# Reshaping an antibody Fv against a bacterial DUF3850 protein

The target was a bacterial protein containing a DUF3850 domain, and the sequence used may be just one domain of it.

Target sequence: MRTDFYEADEFTGSKGQHYATIDSDYRWEKGDEVWLDTAQGRFKLRVTWVVVNVATDGTVTRELLGLRV

The binder was an antibody Fv, made of heavy-chain and light-chain variable domains. Residues are numbered sequentially along each chain, not by an antibody scheme.

Starting design: VH: EVQLVESGGGLVQPGGSLRLSCAASGFTPGIRYMSWVRQAPGKGLEWVATINLNTGDTYYLDSVKGRFTISRDSSKNTLYLQMNSLRAEDTAVYYCAPIYNKRLVYWGQGTLVTVSS VL: DIQMTQSPSSLSASVGDRVTITCKASQNINSFVAWYQQKPGKAPKTLIYLDDLLETGVPSRFSGSGSGTDFTLTISSLQPEDFATYFCLQSFGGQPTFGQGTKVEIK

Predicted complex (target, then binder):
């Protein structure tokens, strides 16, 4: 399953900067912490939202929003 | 060192106007939100307004919408709160504070606004 | 509008006591709770943010916990300098609201 990691906005909680795209079936939940290696460095994200997107063609993707901790 | 200095408070009659200023210095890069928070004498804290410094988007407490305007002057690194149609219940110390990582990370000393006939 | 109901309104305790302050949110707010300390005549300062993260320079006797709607600030061993009023803040969804405050008095 395509999984995208985003920054959660520091005030609204809305989807912000994109951090990573992976293919994974691991089930993250709110409150989980994940280390990300990016071109801009390594940092830890606390997951604040898990959003599942279902397209009309049946495609399922997942977005994880988080705050750097 | 981050420094926040509020000014512009004073005594004003109901229906009057006042403009508060917050001079900011010493910020780390990456502060995207600035807020006004108020505290009536002897009372609790109340969030008033927030501005996104990058987009200019603004957010207001419902009771101040249409009366208060938050803005900033990027050339002076100064935050403003224009308060119109003031009411007795707007009497408070007003603090400016940036938001970083879901908290009001620094607070100024506050400026007192008194709305009294 | 999300309301935060903070309790107790005030408490008295002795040095060394464990003190617990609670906030209940009117809806699920995830972990978006911060705790502030305010001493008379001073601006507030942050103790805890994102439910359980300790702000830099805050003593480890302060801790936060909670889930969903129920959140707690704990002072594990009350010190004389902890005389203050404490506030919770929810920051879920862009309209922050404070609890009404808890005044902690040292016996």
């Amino acid at each position: 399953m395509r999984t995208d990691f985003y920054e959660a906005d520091e005030f609204t909680g809305s989807k912000g900067q994109h951090y990573a795209t992976i293919d994974s079936d691991y089930r993250w939940e709110k409150g989980d912490e994940v280390w990300l290696d990016t071109a801009q460095g390594r940092f830890k994200l606390r997951v604040t939202w898990v959003v599942v997107n279902v397209a009309t063609d049946g495609t399922v993707t997942r977005e994880l929003l988080g705050l750097r901790v | 060192e981050v420094q926040l200095v509020e000014s512009g408070g004073g005594l004003v009659q109901p229906g009057g106007s006042l403009r508060l200023s917050c001079a900011a210095s010493g910020f780390t890069p990456g502060i995207r939100y600035m807020s006004w928070v108020r505290q009536a004498p002897g009372k609790g804290l109340e969030w008033v307004a927030t501005i996104n410094l990058n987009t200019g988007d603004t957010y207001y407490l419902d009771s101040v919408k249409g009366r208060f305007t938050i803005s900033r002057d990027s050339s002076k690194n100064t935050l403003y709160l224009q308060m119109n149609s003031l009411r007795a219940e707007d009497t408070a110390v007003y603090y400016c504070a940036p938001i970083y990582n879901k908290r009001l990370v620094y607070w100024g000393q506050g400026t007192l606004v008194t709305v009294s006939s | 509008d999300i309301q935060m109901t903070q309790s107790p309104s005030s408490l008295s305790a002795s040095v060394g006591d464990r003190v617990t302050i609670t906030c209940k949110a009117s809806q699920n707010i995830n972990s978006f709770v911060a705790w502030y300390q305010q001493k008379p005549g001073k601006a507030p300062k942050t103790l805890i943010y994102l439910d359980d993260l300790l702000e830099t320079g805050v003593p480890s006797r302060f801790s936060g916990s909670g889930s969903g709607t129920d959140f707690t600030l704990t002072i594990s061993s009350l010190q004389p300098e902890d005389f203050a009023t404490y506030f919770c803040l929810q920051s879920f969804g862009g309209q922050p609201t404070f609890g009404q405050g808890t005044k902690v008095e040292i016996k």

The site combined a loop and an adjoining patch of strands. The target's loop presented acidic D9 and E10, aromatic F11 and small, polar T12, mostly to the heavy chain. Its strands offered R46, T48, W49 and L67, mostly to the light chain.

All structures here were computed, and the effect of each change was inferred from how the modelled interface was rated, not measured. Each design was built on the best one so far, called the parent, and compared with it.

1. The first design changed heavy-chain Y to W at position 59, and the predicted outcome was a wash. The tryptophan lay against the target's F11 and T12, as the tyrosine had, although heavy-chain W47 lost its contact with F11. A larger ring apparently did the same job without adding much, and the parent stayed.

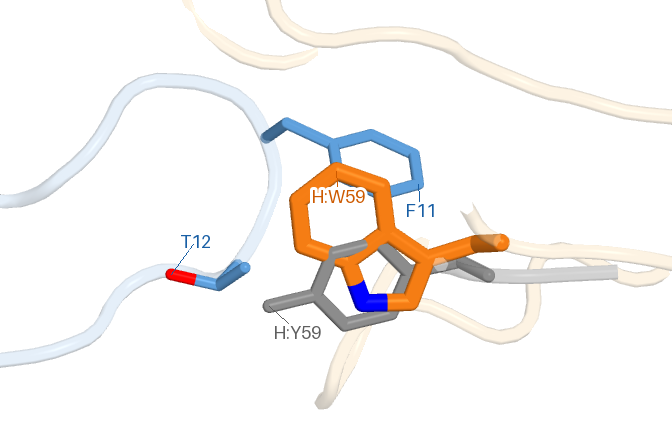
Heavy-chain Y to W at position 59 beside the target's F11 and T12, with the old side chain in gray, the new one in orange and the target's residues in blue. The close-ups each come from a single predicted structure, whose polar contacts are dashed; the description keeps to bonds found in a majority of the models.

2. With heavy-chain Y to K at position 59, predicted affinity was lower than the parent's. The tyrosine had covered the target's F11 and T12, while the lysine only grazed F11. A flexible, charged chain is probably a poor substitute for a flat ring against a phenylalanine.

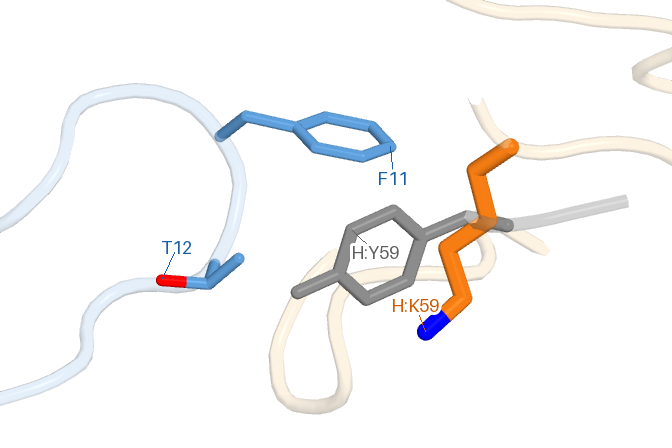
Heavy-chain Y to K at position 59, with the target's F11 and T12.

3. This design combined heavy-chain R to V at position 32, heavy-chain Y to S at position 33 and light-chain F to L at position 32. Its affinity was estimated to be far below the parent's, and it had no reliable pose. In the parent, the arginine formed salt bridges with the target's E7 and E10, the tyrosine hydrogen-bonded to D9 and rested on F11, and the phenylalanine touched T48. Removing a charge and two rings together may have stripped away too much, but the blame could not be divided.

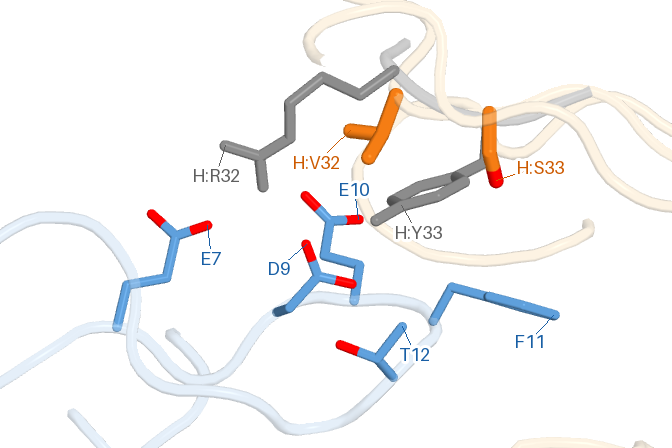
Heavy-chain R to V at position 32 and Y to S at position 33, laid onto the parent's pose near the target's E7 and D9 to T12.

4. Where light-chain L to F at position 50 was paired with light-chain G to S at position 93, modelled affinity fell. The leucine had sat against the target's L67, whereas the phenylalanine lay on R46 and T48. The serine lost the glycine's faint contact with T12. Giving up a hydrophobic pairing or the glycine's backbone freedom could each have been the cost.

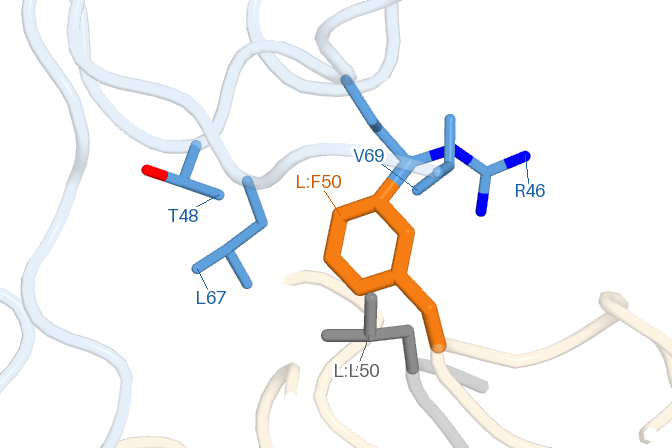
Light-chain L to F at position 50, among the target's R46, T48, L67 and V69.

5. The design with heavy-chain Y to V at position 59 and light-chain L to D at position 53 was predicted to bind far worse. No dependable pose emerged. The tyrosine had covered the target's F11 and T12, and the leucine had rested on R46 and V69. Valine may have been too short, and aspartate, though opposite in charge to R46, would make a poor neighbour for V69. Either could have contributed.

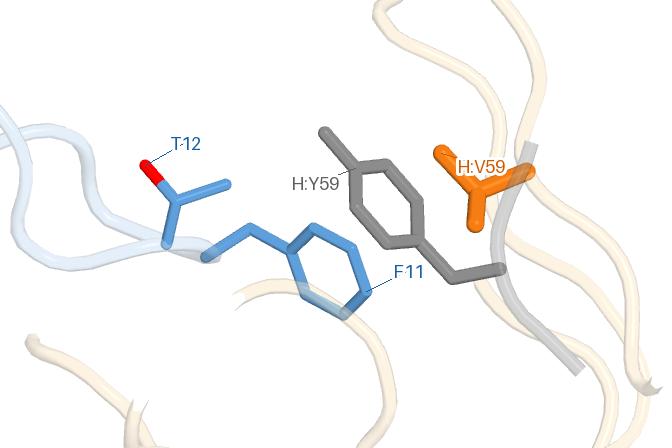
Heavy-chain Y to V at position 59, with the target's F11 and T12.

6. For heavy-chain G to Y at position 30, together with light-chain L to F at position 50 and G to H at position 93, the computation gave weaker binding. The tyrosine only brushed the target's E10, as the glycine had, and the histidine found no stable partner. The phenylalanine again gave up the target's L67, this time for K30 and T48. Heavy-chain Y100 gained a hydrogen bond to the target's R68 backbone, but heavy-chain R32 lost its salt bridge to E10 and light-chain N30 its bond to T48.

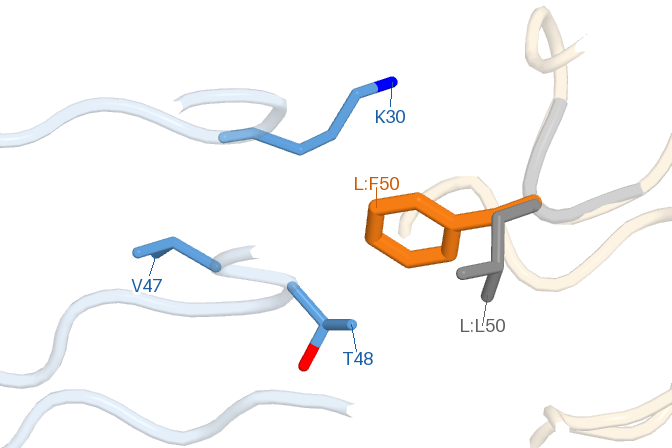
Light-chain L to F at position 50 near the target's K30, V47 and T48, with the parent laid onto the new pose.

7. Next came heavy-chain G to R at position 30, with light-chain I to T at position 29 and S to P at position 91. The predicted outcome was a gain. The arginine and proline stayed at the fringes of the target's E10 and F11, like the residues they replaced. The isoleucine had made no lasting contact, but the threonine hydrogen-bonded to the target's K30 through both backbone and side chain. Light-chain S31 also bonded to that lysine, and light-chain F32 spread onto the target's K30 and G31. This new grip plausibly outweighed lost contacts with the target's T48, L67 and F11 backbone, though no change was tested alone. The design became the parent.

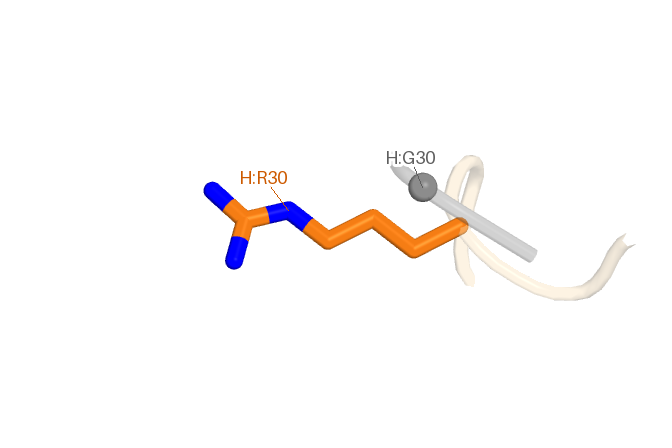
Heavy-chain G to R at position 30, with no target residue close enough to be drawn.

8. With heavy-chain I to S at position 99 and light-chain G to K at position 93, predicted affinity was similar to the parent's. The serine exchanged the isoleucine's packing on the target's F11 for a hydrogen bond to E10, perhaps an even trade. The lysine, like the glycine, only skimmed F11 and T12. Neither change was kept.

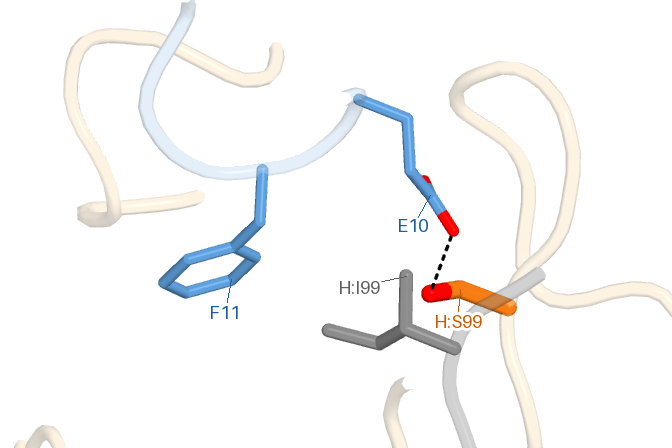
Heavy-chain I to S at position 99, beside the target's E10 and F11.

9. Heavy-chain Y to L at position 33 and light-chain L to K at position 50 gave an estimated affinity far below the parent's. The model could not place this binder with confidence. The tyrosine had hydrogen-bonded to the target's D9 and lain across D9, E10 and F11, a double role that leucine cannot fill. Light-chain position 50 had bonded through its backbone to the target's R46, so a lysine there may have brought like charges together. Both designs that replaced heavy-chain Y33 had now lost their pose, though each carried other changes.

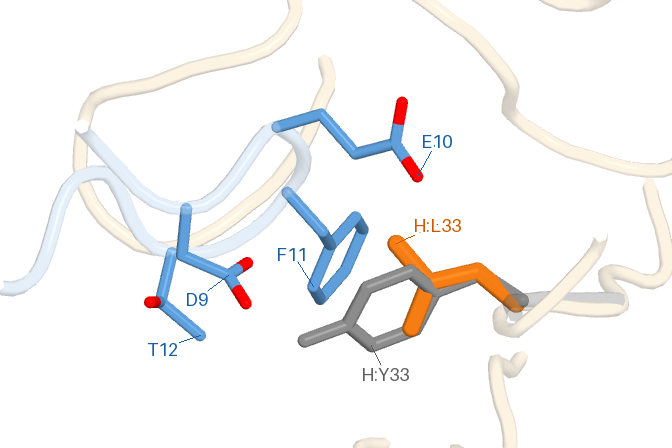
Heavy-chain Y to L at position 33, laid onto the parent's pose beside the target's D9 to T12.

10. Where heavy-chain K to Q at position 102 was the only change, modelled affinity climbed. The lysine had lain against the target's E10 and L67 without forming a salt bridge. The glutamine kept the L67 contact and hydrogen-bonded to the backbone of E10, while light-chain F32 and F92 gained packing on the target. A neutral amide likely suited this spot, between a backbone and a hydrophobic side chain, better than an unpaired charge. This became the parent.

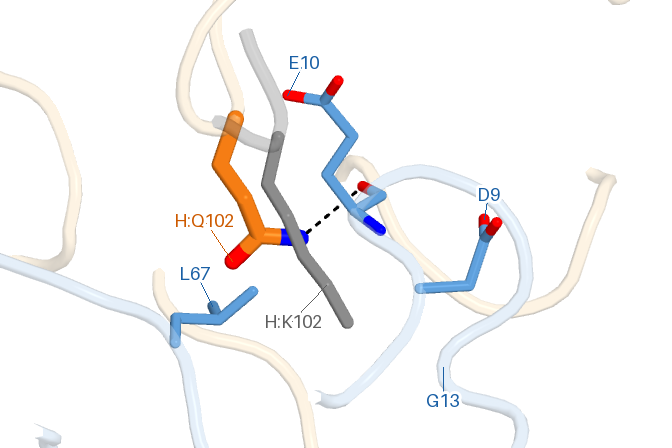
Heavy-chain K to Q at position 102, among the target's D9, E10, G13 and L67.

11. The design with heavy-chain N to L at position 101 and light-chain P to F at position 96 was predicted to bind better. The leucine kept the asparagine's hydrogen bond to the target's E10, which came from the binder's backbone. The phenylalanine took over the proline's place against the target's F11, possibly enclosing it more snugly. Light-chain P91 also closed on F11, and heavy-chain Q102 added a bond from its backbone to E10, although heavy-chain R32 lost its salt bridge to E7. Both changes were carried forward, with the credit undivided.

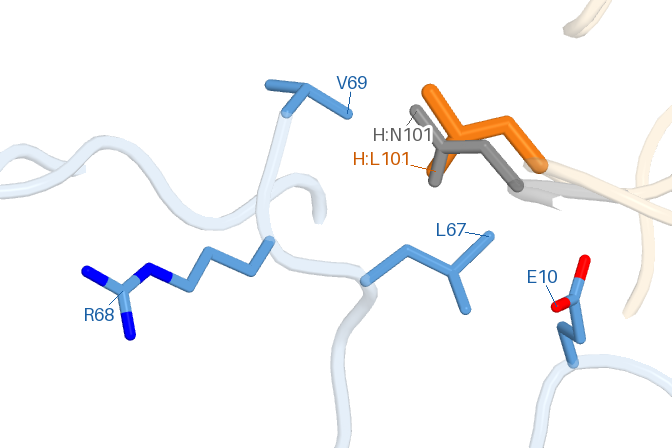
Heavy-chain N to L at position 101, with the target's E10, L67, R68 and V69.

12. Weaker binding was computed for light-chain F to W at position 32. The phenylalanine had nestled among the target's K30, G31, R46, T48 and L67. The tryptophan gained a hydrogen bond to T48 but lost L67. Light-chain T29 shifted its backbone bond from the target's K30 to W49, and light-chain P91 came off F11. The larger ring probably nudged its neighbours out of place, at a cost the new bond did not repay.

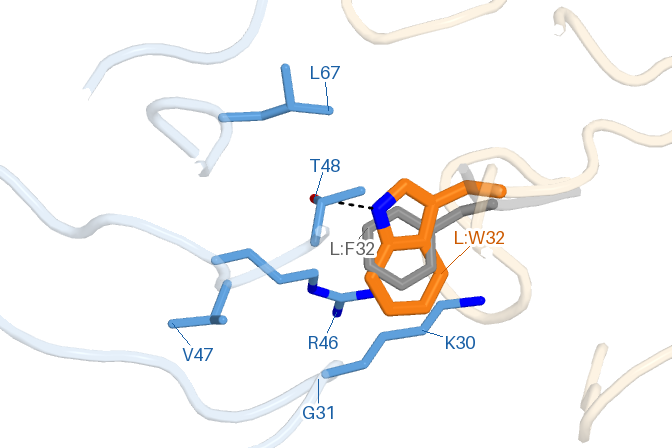
Light-chain F to W at position 32, among the target's K30, G31, R46, V47, T48 and L67.

13. For light-chain S to N at position 31 with L to G at position 50, the predicted outcome was a loss. Both positions kept their backbone hydrogen bonds, to the target's K30 and R46 respectively. The damage seemed to lie farther off, where heavy-chain Q102 lost its bonds to the target's E10 and heavy-chain Y33 its packing there. New salt bridges to the target's E7 and K30 did not compensate. Removing the leucine may have loosened the support for the heavy-chain loop.

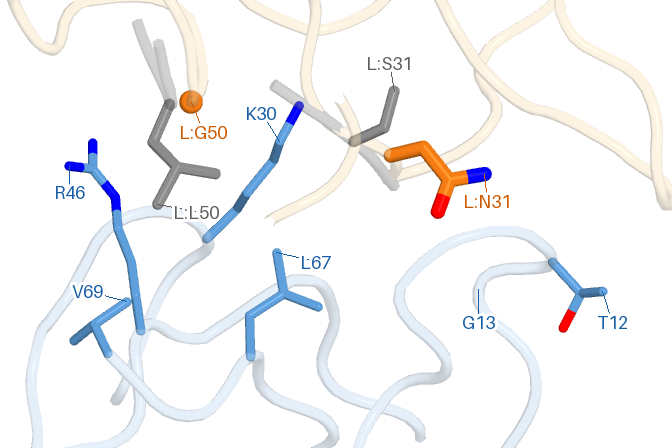
Light-chain S to N at position 31 and L to G at position 50, with the target's T12, G13, K30, R46, L67 and V69.

14. With light-chain S to Y at position 31, F to L at position 32 and L to I at position 50, predicted affinity was far lower. The tyrosine reached the backbone of the target's T12 and G13, and the isoleucine added packing on R46 and L67. But the leucine at position 32 held only the target's K30 and T48, losing G31, R46 and L67, and heavy-chain Q102 and Y33 again let go of E10. The new contacts apparently could not replace the established ones.

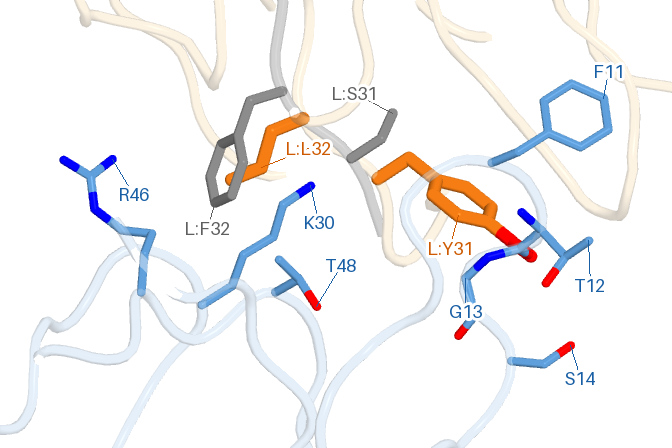
Light-chain S to Y at position 31 and F to L at position 32, with the target's F11 to S14, K30, R46 and T48.

15. Heavy-chain I to S at position 99 and Y to H at position 100 left the estimated affinity close to the parent's. The serine again traded packing for a hydrogen bond to the target's E10. The histidine's backbone bonded to E10, which the tyrosine had hardly reached, while the backbone of heavy-chain Q102 released it. The bonds seemed to be redistributed to little net effect, and the parent stayed.

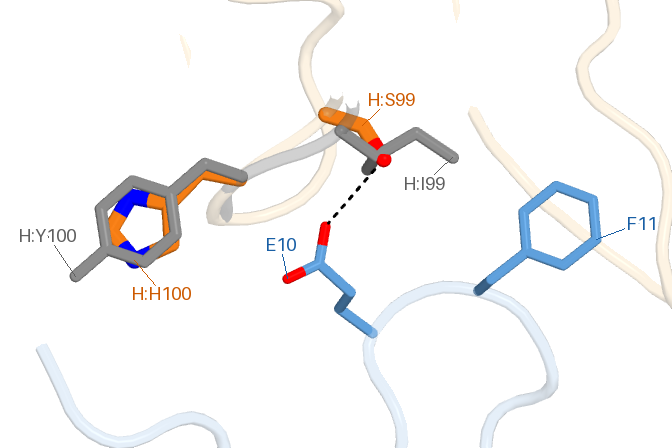
Heavy-chain I to S at position 99 and Y to H at position 100, beside the target's E10 and F11.

16. Where heavy-chain N to H at position 52 and I to S at position 99 joined light-chain F to Y at position 92, modelled affinity was preserved. The histidine came just within reach of the target's D9, and the tyrosine remained at the edge of F11. This time the serine only grazed E10, while the backbone of heavy-chain Y100 bonded to it. The isoleucine's packing looked dispensable, but nothing was gained and the changes were dropped.

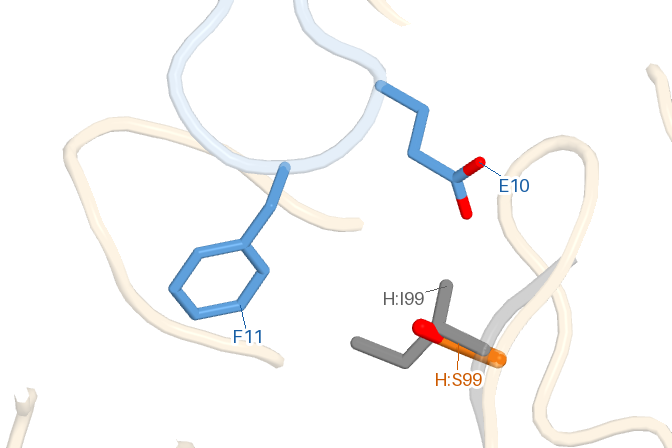
Heavy-chain I to S at position 99, with the target's E10 and F11.

17. The design with heavy-chain Y to F at position 59, plus light-chain F to H at position 92 and G to H at position 94, was predicted to bind about as well. The phenylalanine covered the target's F11 and T12 as the tyrosine had, suggesting that the ring mattered more than the hydroxyl. Light-chain H92 made no lasting contact, H94 settled against the target's T12, and light-chain P91 lost F11. The parent was retained.

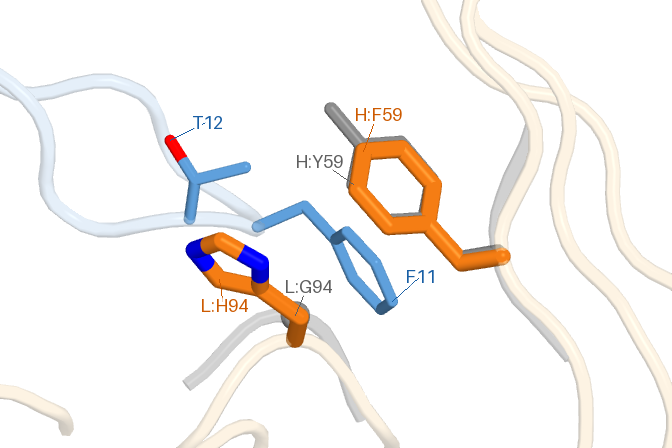
Heavy-chain Y to F at position 59 and light-chain G to H at position 94, beside the target's F11 and T12.

18. For light-chain L to W at position 50, G to T at position 94 and Q to V at position 95, the computation gave weaker binding. The tryptophan added packing on the target's R46, L67 and V69, the threonine met T12, and the valine stayed peripheral. Heavy-chain R32 regained its salt bridge to the target's E10, but heavy-chain Q102 lost its bonds to that residue and light-chain P91 left F11. Extra bulk on the strands may have disturbed the hold on the loop.

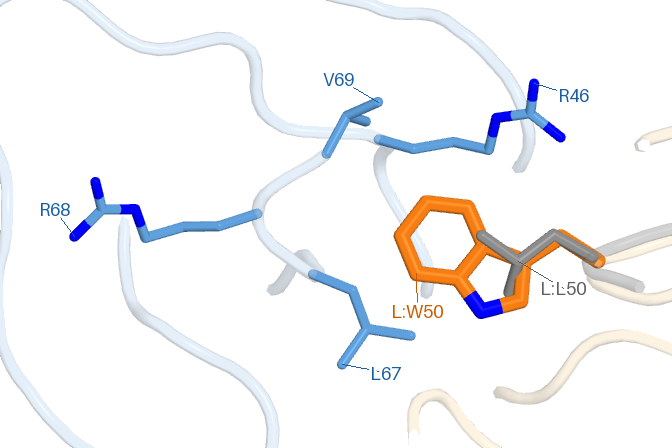
Light-chain L to W at position 50, with the target's R46, L67, R68 and V69.

The best design overall was design 11, which had a confidently modelled interface and was predicted to bind far better than the start. It carried heavy-chain G to R at position 30, N to L at position 101 and K to Q at position 102. Its light-chain changes were I to T at position 29, S to P at position 91 and P to F at position 96.

Final design: VH: EVQLVESGGGLVQPGGSLRLSCAASGFTPRIRYMSWVRQAPGKGLEWVATINLNTGDTYYLDSVKGRFTISRDSSKNTLYLQMNSLRAEDTAVYYCAPIYLQRLVYWGQGTLVTVSS VL: DIQMTQSPSSLSASVGDRVTITCKASQNTNSFVAWYQQKPGKAPKTLIYLDDLLETGVPSRFSGSGSGTDFTLTISSLQPEDFATYFCLQPFGGQFTFGQGTKVEIK

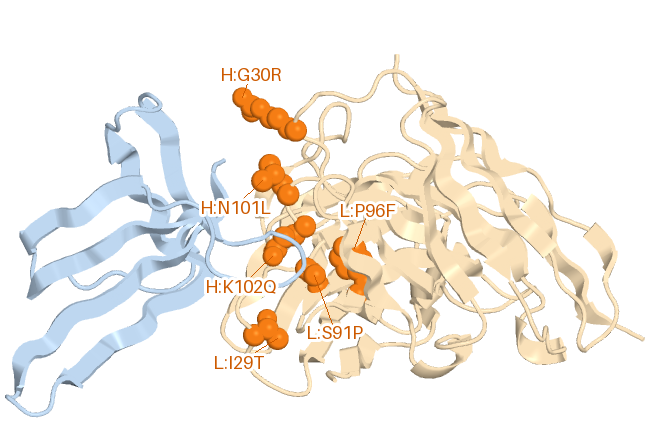
The whole final complex, with the target in pale blue, the binder in pale orange and the side chains that differ from the start as orange spheres.

On the target's loop, the predictions favored surrounding F11 with rings: heavy-chain Y33, W47 and Y59, and light-chain P91 and F96. Heavy-chain position 59 accepted Y, W or F, while Y33 also supplied a hydrogen bond to the target's D9. The target's E10 was best served by hydrogen bonds from the heavy-chain backbone at positions 101 and 102, with neutral glutamine preferred to lysine at 102. The final design had no salt bridge to this acidic loop.

On the strand side, they favored light-chain F32 against the target's K30, G31, R46, T48 and L67. Around it sat backbone bonds from light-chain T29 and S31 to the target's K30, and a salt bridge from light-chain D52 to R46. Heavy-chain position 99 and light-chain positions 92 and 94 tolerated the changes seen in the neutral designs, without benefit.

The predictions argued against losing the ring at heavy-chain position 33 or 59, and against enlarging or shrinking light-chain F32. Every design that replaced light-chain L50 also fared worse, though that change was never made alone. Added contacts were not worth having when they came with a looser hold on the target's E10 and F11.